# Shaping a minibinder against a cobalamin biosynthesis protein

Our target was a cobalamin biosynthesis protein from an unclassified Blautia, or possibly one domain of it. The site combined a largely hydrophobic helical patch with neighboring strands and lysine-bearing loops.

The target sequence: MITVGIGCKKNTPAGRIEEKVLAALAAAGISPKAVRQAASIDLKAQEPGILQLVEKYGWQYRTFSAEELETAEGEFTPSPFVKKITGIDNVCERSAVLAGGRLIKKKKAADGVTVALAAADWRAVF

The starting binder, with 66 residues in three helices: GLEEEEEEAVKEWYELRKSKTATEKEAKKLFKKVIRVWKALGGDDAEDYDLLENPFEEVLEKIKKR

The two are predicted to dock like this:
């Protein structure tokens, strides 16, 4: 079960978000059919491009407050200055982990979109 | 240097948030400084830009309501 963490600029077109999400999945060898949900920060709860994407694929969409994102466990790509100003950094990695478990693909930023991937803990299967 | 500029920007931001008399011009000037410092520190992704921009938009709306 795969969760896609997403960050983007305001009003980024759904097609561009989709392109970057599919590229990240392909680079990880993961089918879009393995994805159950997308995740982001509450600021993006009504972002039209993300809403269109999750509707197209039938994914759930979860968003978290900055305070909730801060509680995510693990090592995340840092943005210290952004964190000092806003109280949070690395929305896509943190949201993917909170919604979906273990980070399996670090943040990749391209063309105004950031994507990270998380999966349920595979060790719990055995 | 850049470290001093970073510390200044953070301090000015917290002062702006508390200010009852700050103007739109002062808020926009500080946002430009914040973006300049962020870029000088190597910032370049749209997720972080979006995070930086939102609190300044909120401050600007509060100022307009005065």
């Amino acid at each position: 079960m795969i969760t896609v963490g997403i960050g983007c600029k305001k009003n980024t077109p759904a097609g561009r978000i989709e392109e970057k999400v599919l590229a990240a999945l392909a680079a990880a060898g993961i089918s879009p059919k393995a994805v159950r949900q997308a995740a982001s920060i509450d600021l993006k709860a009504q972002e039209p491009g993300i809403l269109q994407l999750v509707e197209k694929y039938g994914w759930q969409y979860r968003t978290f407050s900055a305070e909730e994102l801060e509680t995510a466990e693990g090592e995340f790509t840092p943005s210290p200055f952004v964190k000092k100003i806003t109280g949070i950094d690395n929305v896509c990695e943190r949201s993917a982990v909170l919604a979906g478990g273990r980070l399996i693909k670090k943040k990749k930023a391209a063309d105004g979109v950031t994507v990270a991937l998380a999966a349920a803990d595979w060790r719990a299967v055995f | 240097g850049l470290e001093e500029e970073e510390e200044e920007a953070v301090k000015e931001w917290y002062e702006l948030r508390k200010s009852k008399t700050a103007t739109e011009k002062e808020a926009k000037k500080l946002f430009k400084k914040v973006i300049r410092v962020w870029k000088a520190l190597g910032g370049d992704d749209a997720e972080d830009y979006d995070l930086l921009e939102n609190p300044f938009e909120e401050v600007l709306e509060k100022i307009k309501k005065r």

Structures and effects on binding were all assessed in silico, with nothing measured at the bench.

At the outset, the binder's first two helices surrounded target F81, while its third helix and the preceding loop presented acidic side chains to target K10, K44 and K107. Each candidate was made by mutating the best binder so far, which we will call the reference, and was compared with it.

## The helical patch and the neighboring strands

The first candidate carried E6F and W13L, and it underperformed the starting design in silico by a wide margin. Binder F6 lay against target F81 and K84, but the salt bridge to K84 was gone. Binder L13 still touched target I85, without tryptophan's hydrogen bond to that backbone. Either polar loss may have mattered.

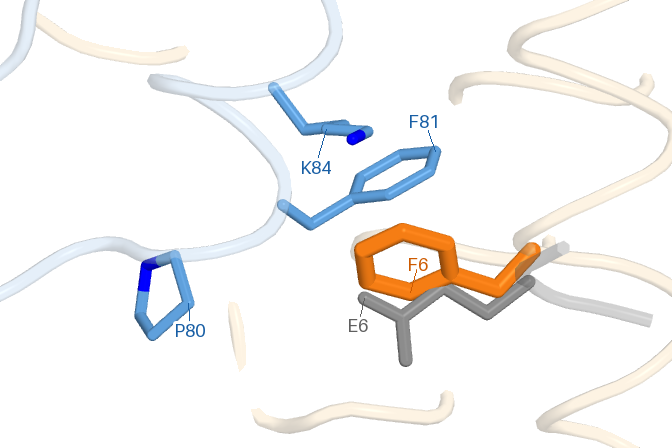
E6F beside target P80, F81 and K84, with the old side chain in gray, the new in orange and target residues in blue. The close-ups each come from a single predicted structure, whose polar contacts are dashed; the text follows the consensus of the predictions, so the two can differ.

Next came W13T with A46P, a pair that outperformed the reference. Binder T13 also kept contact with target I85 and gave up the hydrogen bond, so that bond was evidently dispensable. At the start of helix 3, alanine had met target K9 and G112, whereas proline met A109, G112 and V113. Proline suits a helix's first turn and may have steadied it against the strands, although its effect was not isolated. Both mutations were carried forward.

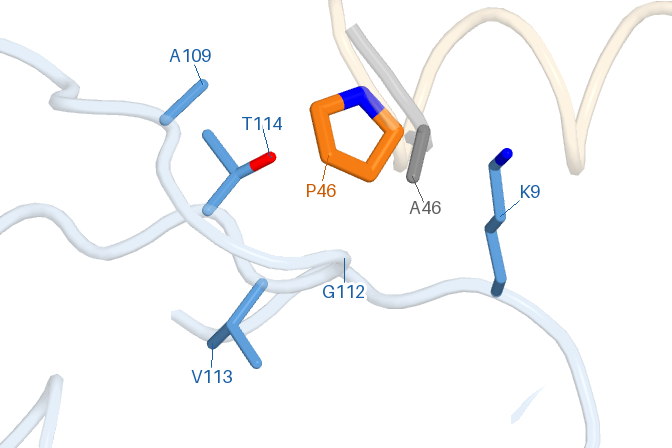
A46P among target K9, A109, G112, V113 and T114.

With K25A, P55T and K65A, the following candidate outperformed that new reference in silico. Binder positions 25 and 65 had no lasting target contact before or after, while T55 grazed target I85 and T86. Elsewhere, binder R17 gained a hydrogen bond to the target's I85 backbone, and binder L51 and L52 reached target T86, though the salt bridge to target K84 disappeared. Removing a proline from within helix 3 perhaps let it settle better. All three mutations joined the reference.

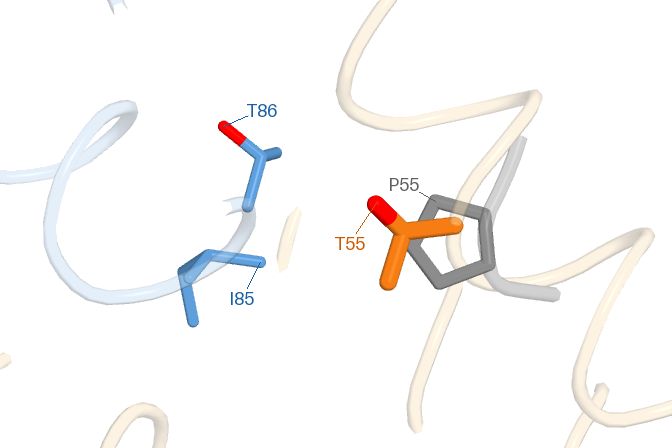
P55T next to target I85 and T86.

R17K was then combined with two reversions, P46A and T55P, and the result underperformed. Binder K17 preserved the hydrogen bond to target I85. Binder A46 traded target A109 and V113 for C8 and K9, and P55 lost threonine's light contacts. That points tentatively to the reversions, and the reference stood.

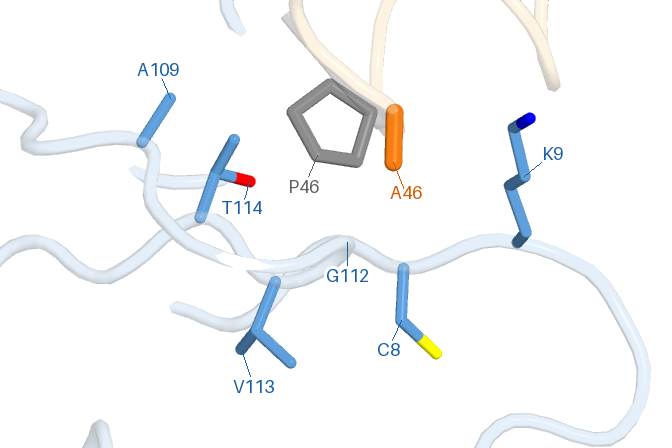
P46A with target C8, K9, A109, G112 and V113.

## The loop and the start of helix 3

V10A together with D45P underperformed heavily. The shorter binder A10 kept target K84 but no longer reached F81. In the loop, binder D45 had formed a salt bridge with target K107 and a hydrogen bond with T114; proline could offer neither and only skimmed that surface. With two regions changed, the cost could not be apportioned.

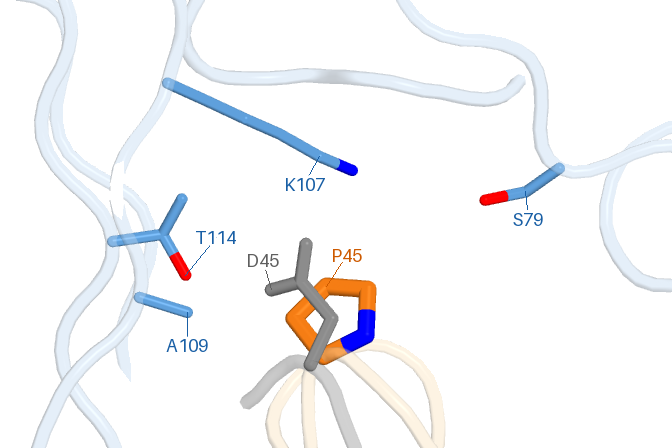
D45P facing target S79, K107, A109 and T114.

A candidate bearing T13M and E47S came out about level with the reference and was not adopted. Binder M13 touched target I85 as threonine had. Binder E47 had hydrogen-bonded to the backbone of target V91 and C92 and paired with K107, yet serine retained only a contact with G7. The contacts do not explain this tolerance. Unless methionine compensated, the glutamate contributed less than its network suggested.

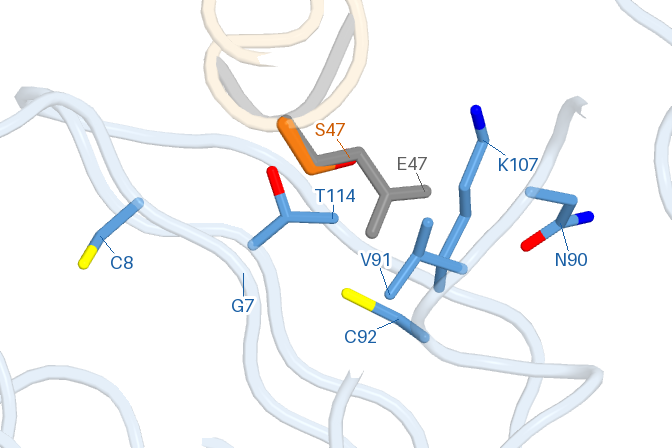
E47S amid target G7, N90, V91, C92, K107 and T114.

For E47F, D48R and E57A, the outcome was severe underperformance in silico. Binder F47 touched target G7, C8, K44 and V91 without glutamate's polar bonds. Binder R48 lost aspartate's hydrogen bond to target S79 and brought positive charge near K107, while binder A57 gave up the salt bridge to target K10. Added bulk and charge repulsion were both plausible causes.

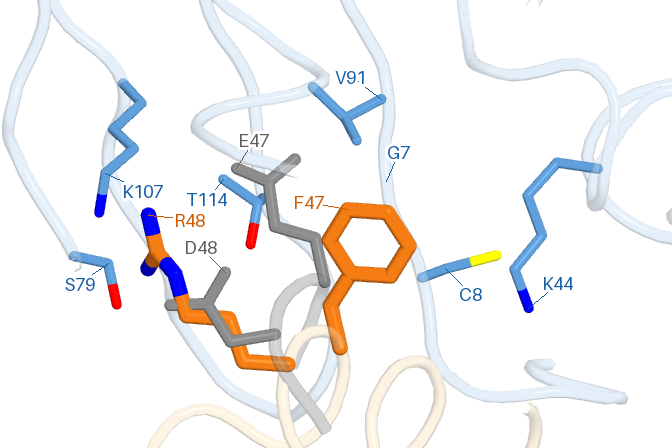
E47F and D48R near target G7, K44, S79, V91 and K107.

The set R17M, E47R and F56Y greatly underperformed as well. No reliable bound arrangement emerged, so the new contacts were unknown. Methionine could not reproduce the side-chain hydrogen bond from binder R17 to target I85, and arginine at binder position 47 reversed a charge that had complemented target K107. Binder F56 had only brushed the target.

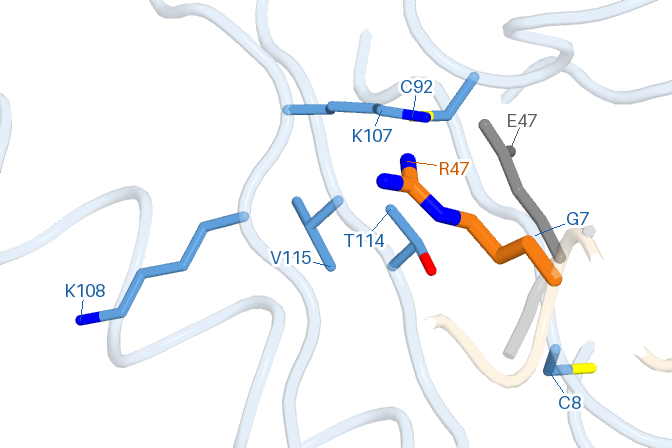
E47R, with the variant laid onto the earlier design's pose, near target G7, C92, K107 and T114.

When A9I, D45K and E47G were made together, the candidate underperformed sharply. Binder I9 kept alanine's contact with target F81, and binder G47 retained only faint contacts. Binder K45 put a positive charge beside target K107 in place of a salt bridge. Repulsion seems a likely contributor, though glycine may also have loosened helix 3.

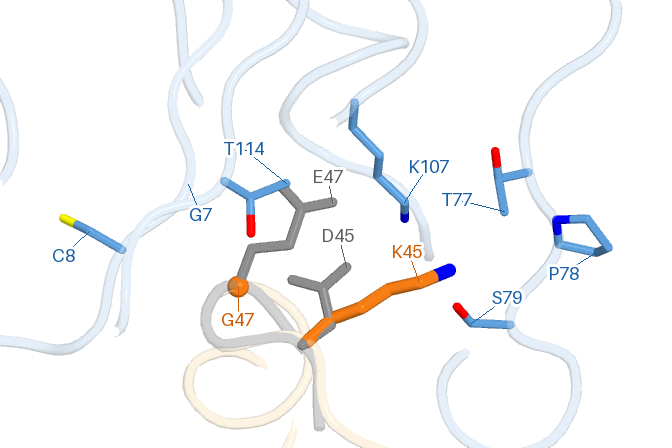
E47G and D45K alongside target G7, C8, S79, K107 and T114.

Another candidate, with L41G, D45P and D48E, underperformed in silico. Binder G41 lost leucine's contact with target F81, and binder P45 touched target T114 but again lacked aspartate's polar bonds. Binder E48 preserved the contacts with target S79 and V82, making the other two mutations the likelier culprits.

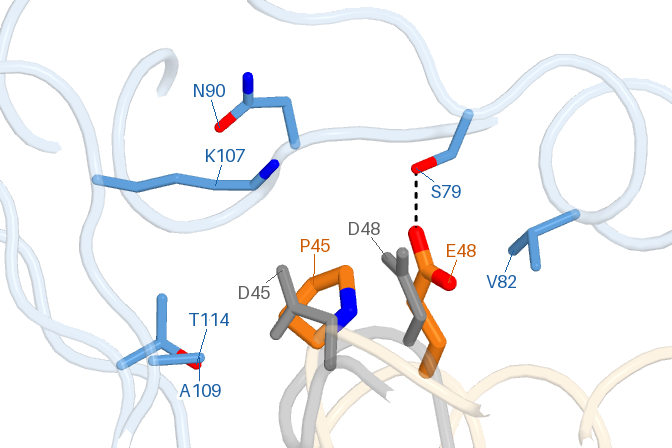
D45P and D48E with target S79, V82, K107 and T114.

## The rim and the center

E6Y paired with E57L roughly matched the reference, which stayed in place. Binder Y6 kept target F81 and added K84, while binder L57 reduced the salt bridge with target K10 to a glancing touch. Either both positions were tolerant or their effects cancelled. An aromatic ring at binder position 6 was therefore not necessarily a liability.

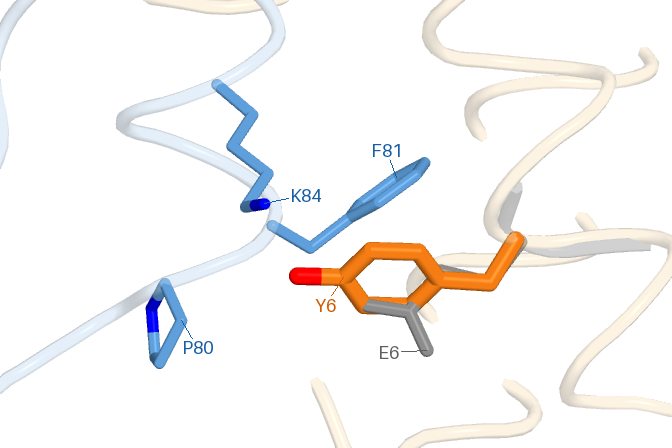
E6Y beside target P80, F81 and K84.

A9M and E47R produced a candidate that underperformed dramatically, and it could not be placed on the target with confidence. Methionine might have crowded target F81, where alanine had fitted. However, both candidates containing E47R had now fared this way, suggesting that a long, positive side chain was poorly suited near target K107.

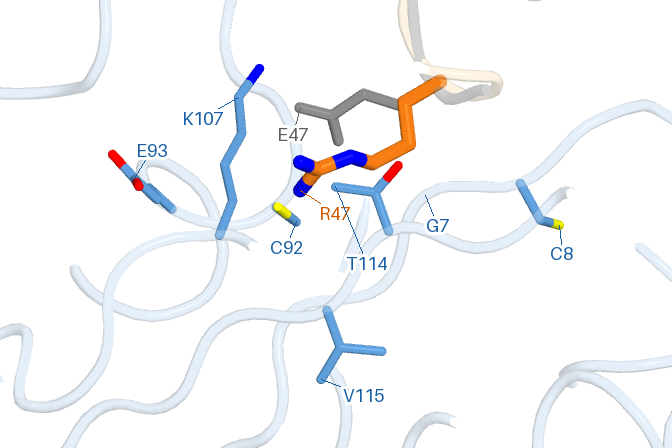
E47R, with the variant superimposed on the earlier design's pose, among target C8, C92, E93 and K107.

The combination of D48K, L51F and E53R also underperformed by a long way, again without a trustworthy pose. In the reference, binder L51 had nestled among target V82, T86, I88 and V91, where a rigid ring might not fit. The other mutations reversed acidic charges, at binder D48 beside target S79 and binder E53 near target K10, which could have disfavored this lysine-rich site.

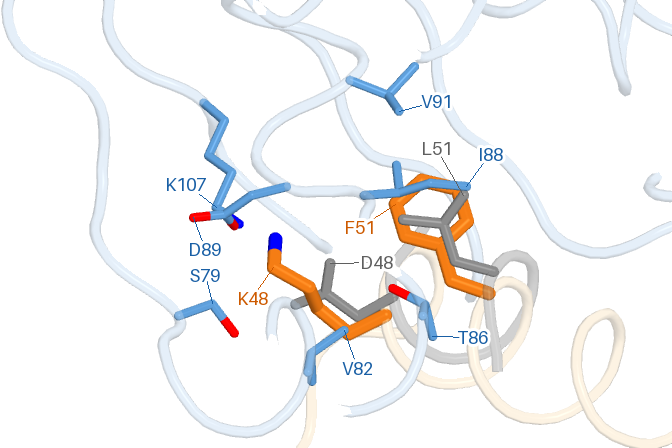
L51F and D48K against target S79, V82, T86, I88, V91 and K107.

## The strand face and its surroundings

With P46D, E47K and N54E in place, the design strongly underperformed in silico. Binder D46 only brushed the strands, K47 held no stable contact, and neighboring D45 lost its bonds to target K107 and T114. Binder E54 kept target L43 and gained a salt bridge to K44, apparently too little to offset that disruption.

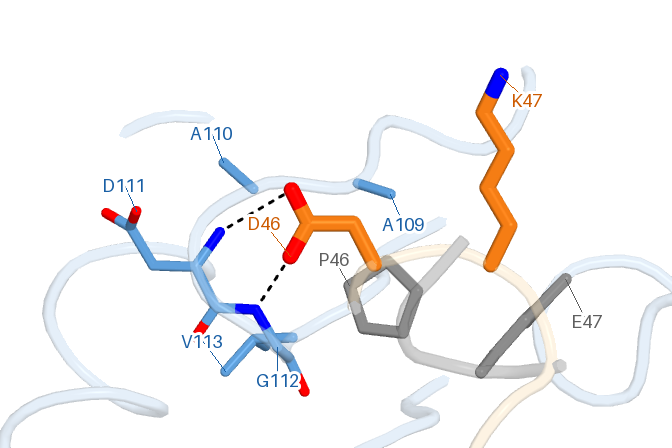
E47K and P46D, with the old binder laid onto the new pose, by target A109 through V113.

D45E plus P46V underperformed substantially. Binder E45 kept the salt bridge to target K107 but lost the hydrogen bond to T114. Binder V46 exchanged target A109 and V113 for K9, and binder E47 lost its pairing with target K107. Preserving charge was not enough in this pair, perhaps because the turn needed a precise shape.

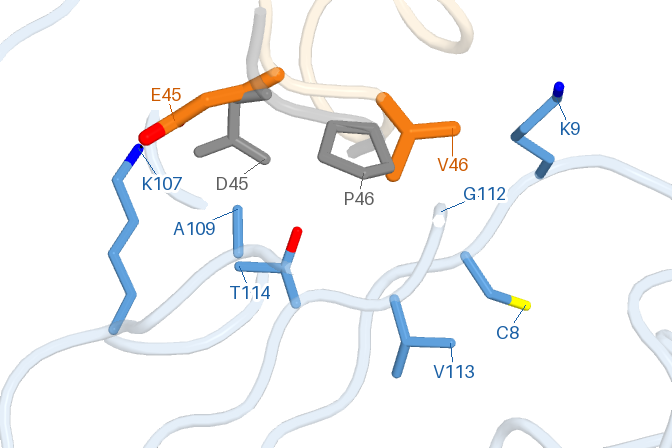
P46V and D45E near target K9, K107, A109, V113 and T114.

A large underperformance followed E6Q, P46F and L51M. Binder Q6 still met target F81, while binder M51 swapped target V82 and I88 for I41. Binder F46, like valine before it, rested against target K9 and G112, and binder E47 again lost its salt bridge. The repetition suggested that replacing the proline disturbed its neighbor too.

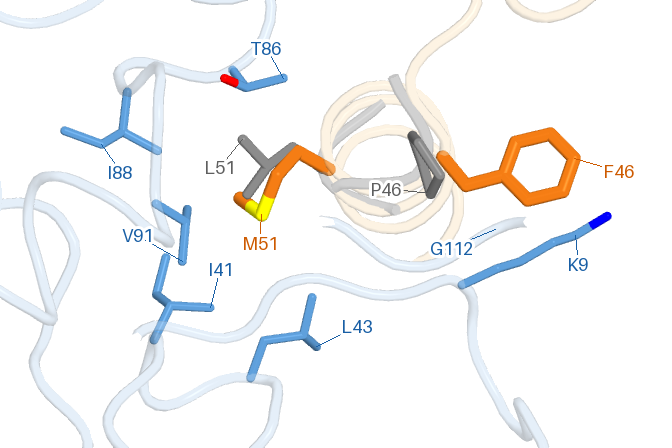
L51M and P46F with target K9, I41, T86, I88, V91 and G112.

V34Y and P46L together underperformed steeply in silico. Binder L46 showed the same shift from target A109 and V113 toward K9. Binder Y34 kept target I85 but lost F81, and binder V10, T13 and R17 also lost contacts with that patch. Tyrosine's bulk may have displaced helix 1.

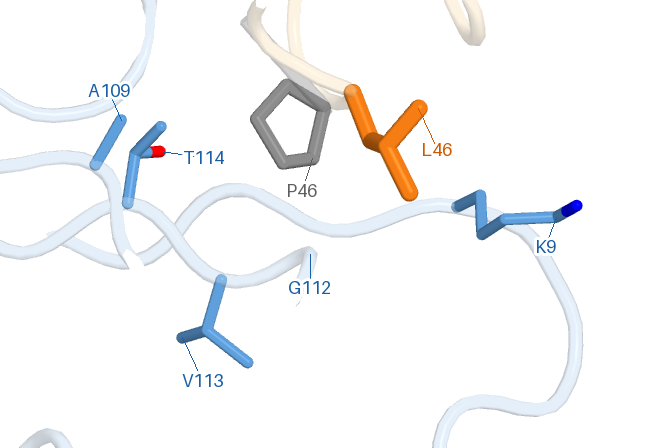
P46L among target K9, A109, G112, V113 and T114.

## The interface as a whole

The best design was the third candidate, carrying W13T, K25A, A46P, P55T and K65A. It far outperformed the starting binder in silico, and its interface was predicted with confidence.

Its sequence: GLEEEEEEAVKETYELRKSKTATEAEAKKLFKKVIRVWKALGGDDPEDYDLLENTFEEVLEKIKAR

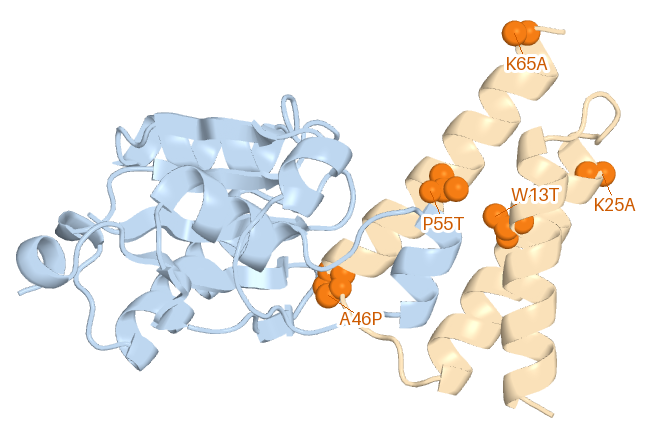
The final complex, with the target in pale blue, the binder in pale orange and side chains that differ from the start as orange spheres.

So what did this target want? Every candidate changed several residues, so the lessons remain inferences. The predictions favored hydrophobic cover for target F81, supplied by binder A9, V10, V34, V37, W38 and L41, with binder L51 and L52 against the adjoining patch and R17 bonding to the backbone of target I85. At the strands, they favored a short acid at binder position 45 and proline at 46, while farther along that helix, at 55, threonine accompanied the best result.

Binder position 47 did well as glutamate and appeared to tolerate a small serine, and 48 was best left acidic. Positions 6, 13 and 57 seemed to allow more variety. The predictions argued against positive charges at binder positions 45, 47 and 48, bulky rings at 34, 47 and 51, replacing the proline at 46, and trimming the side chains that enclosed target F81.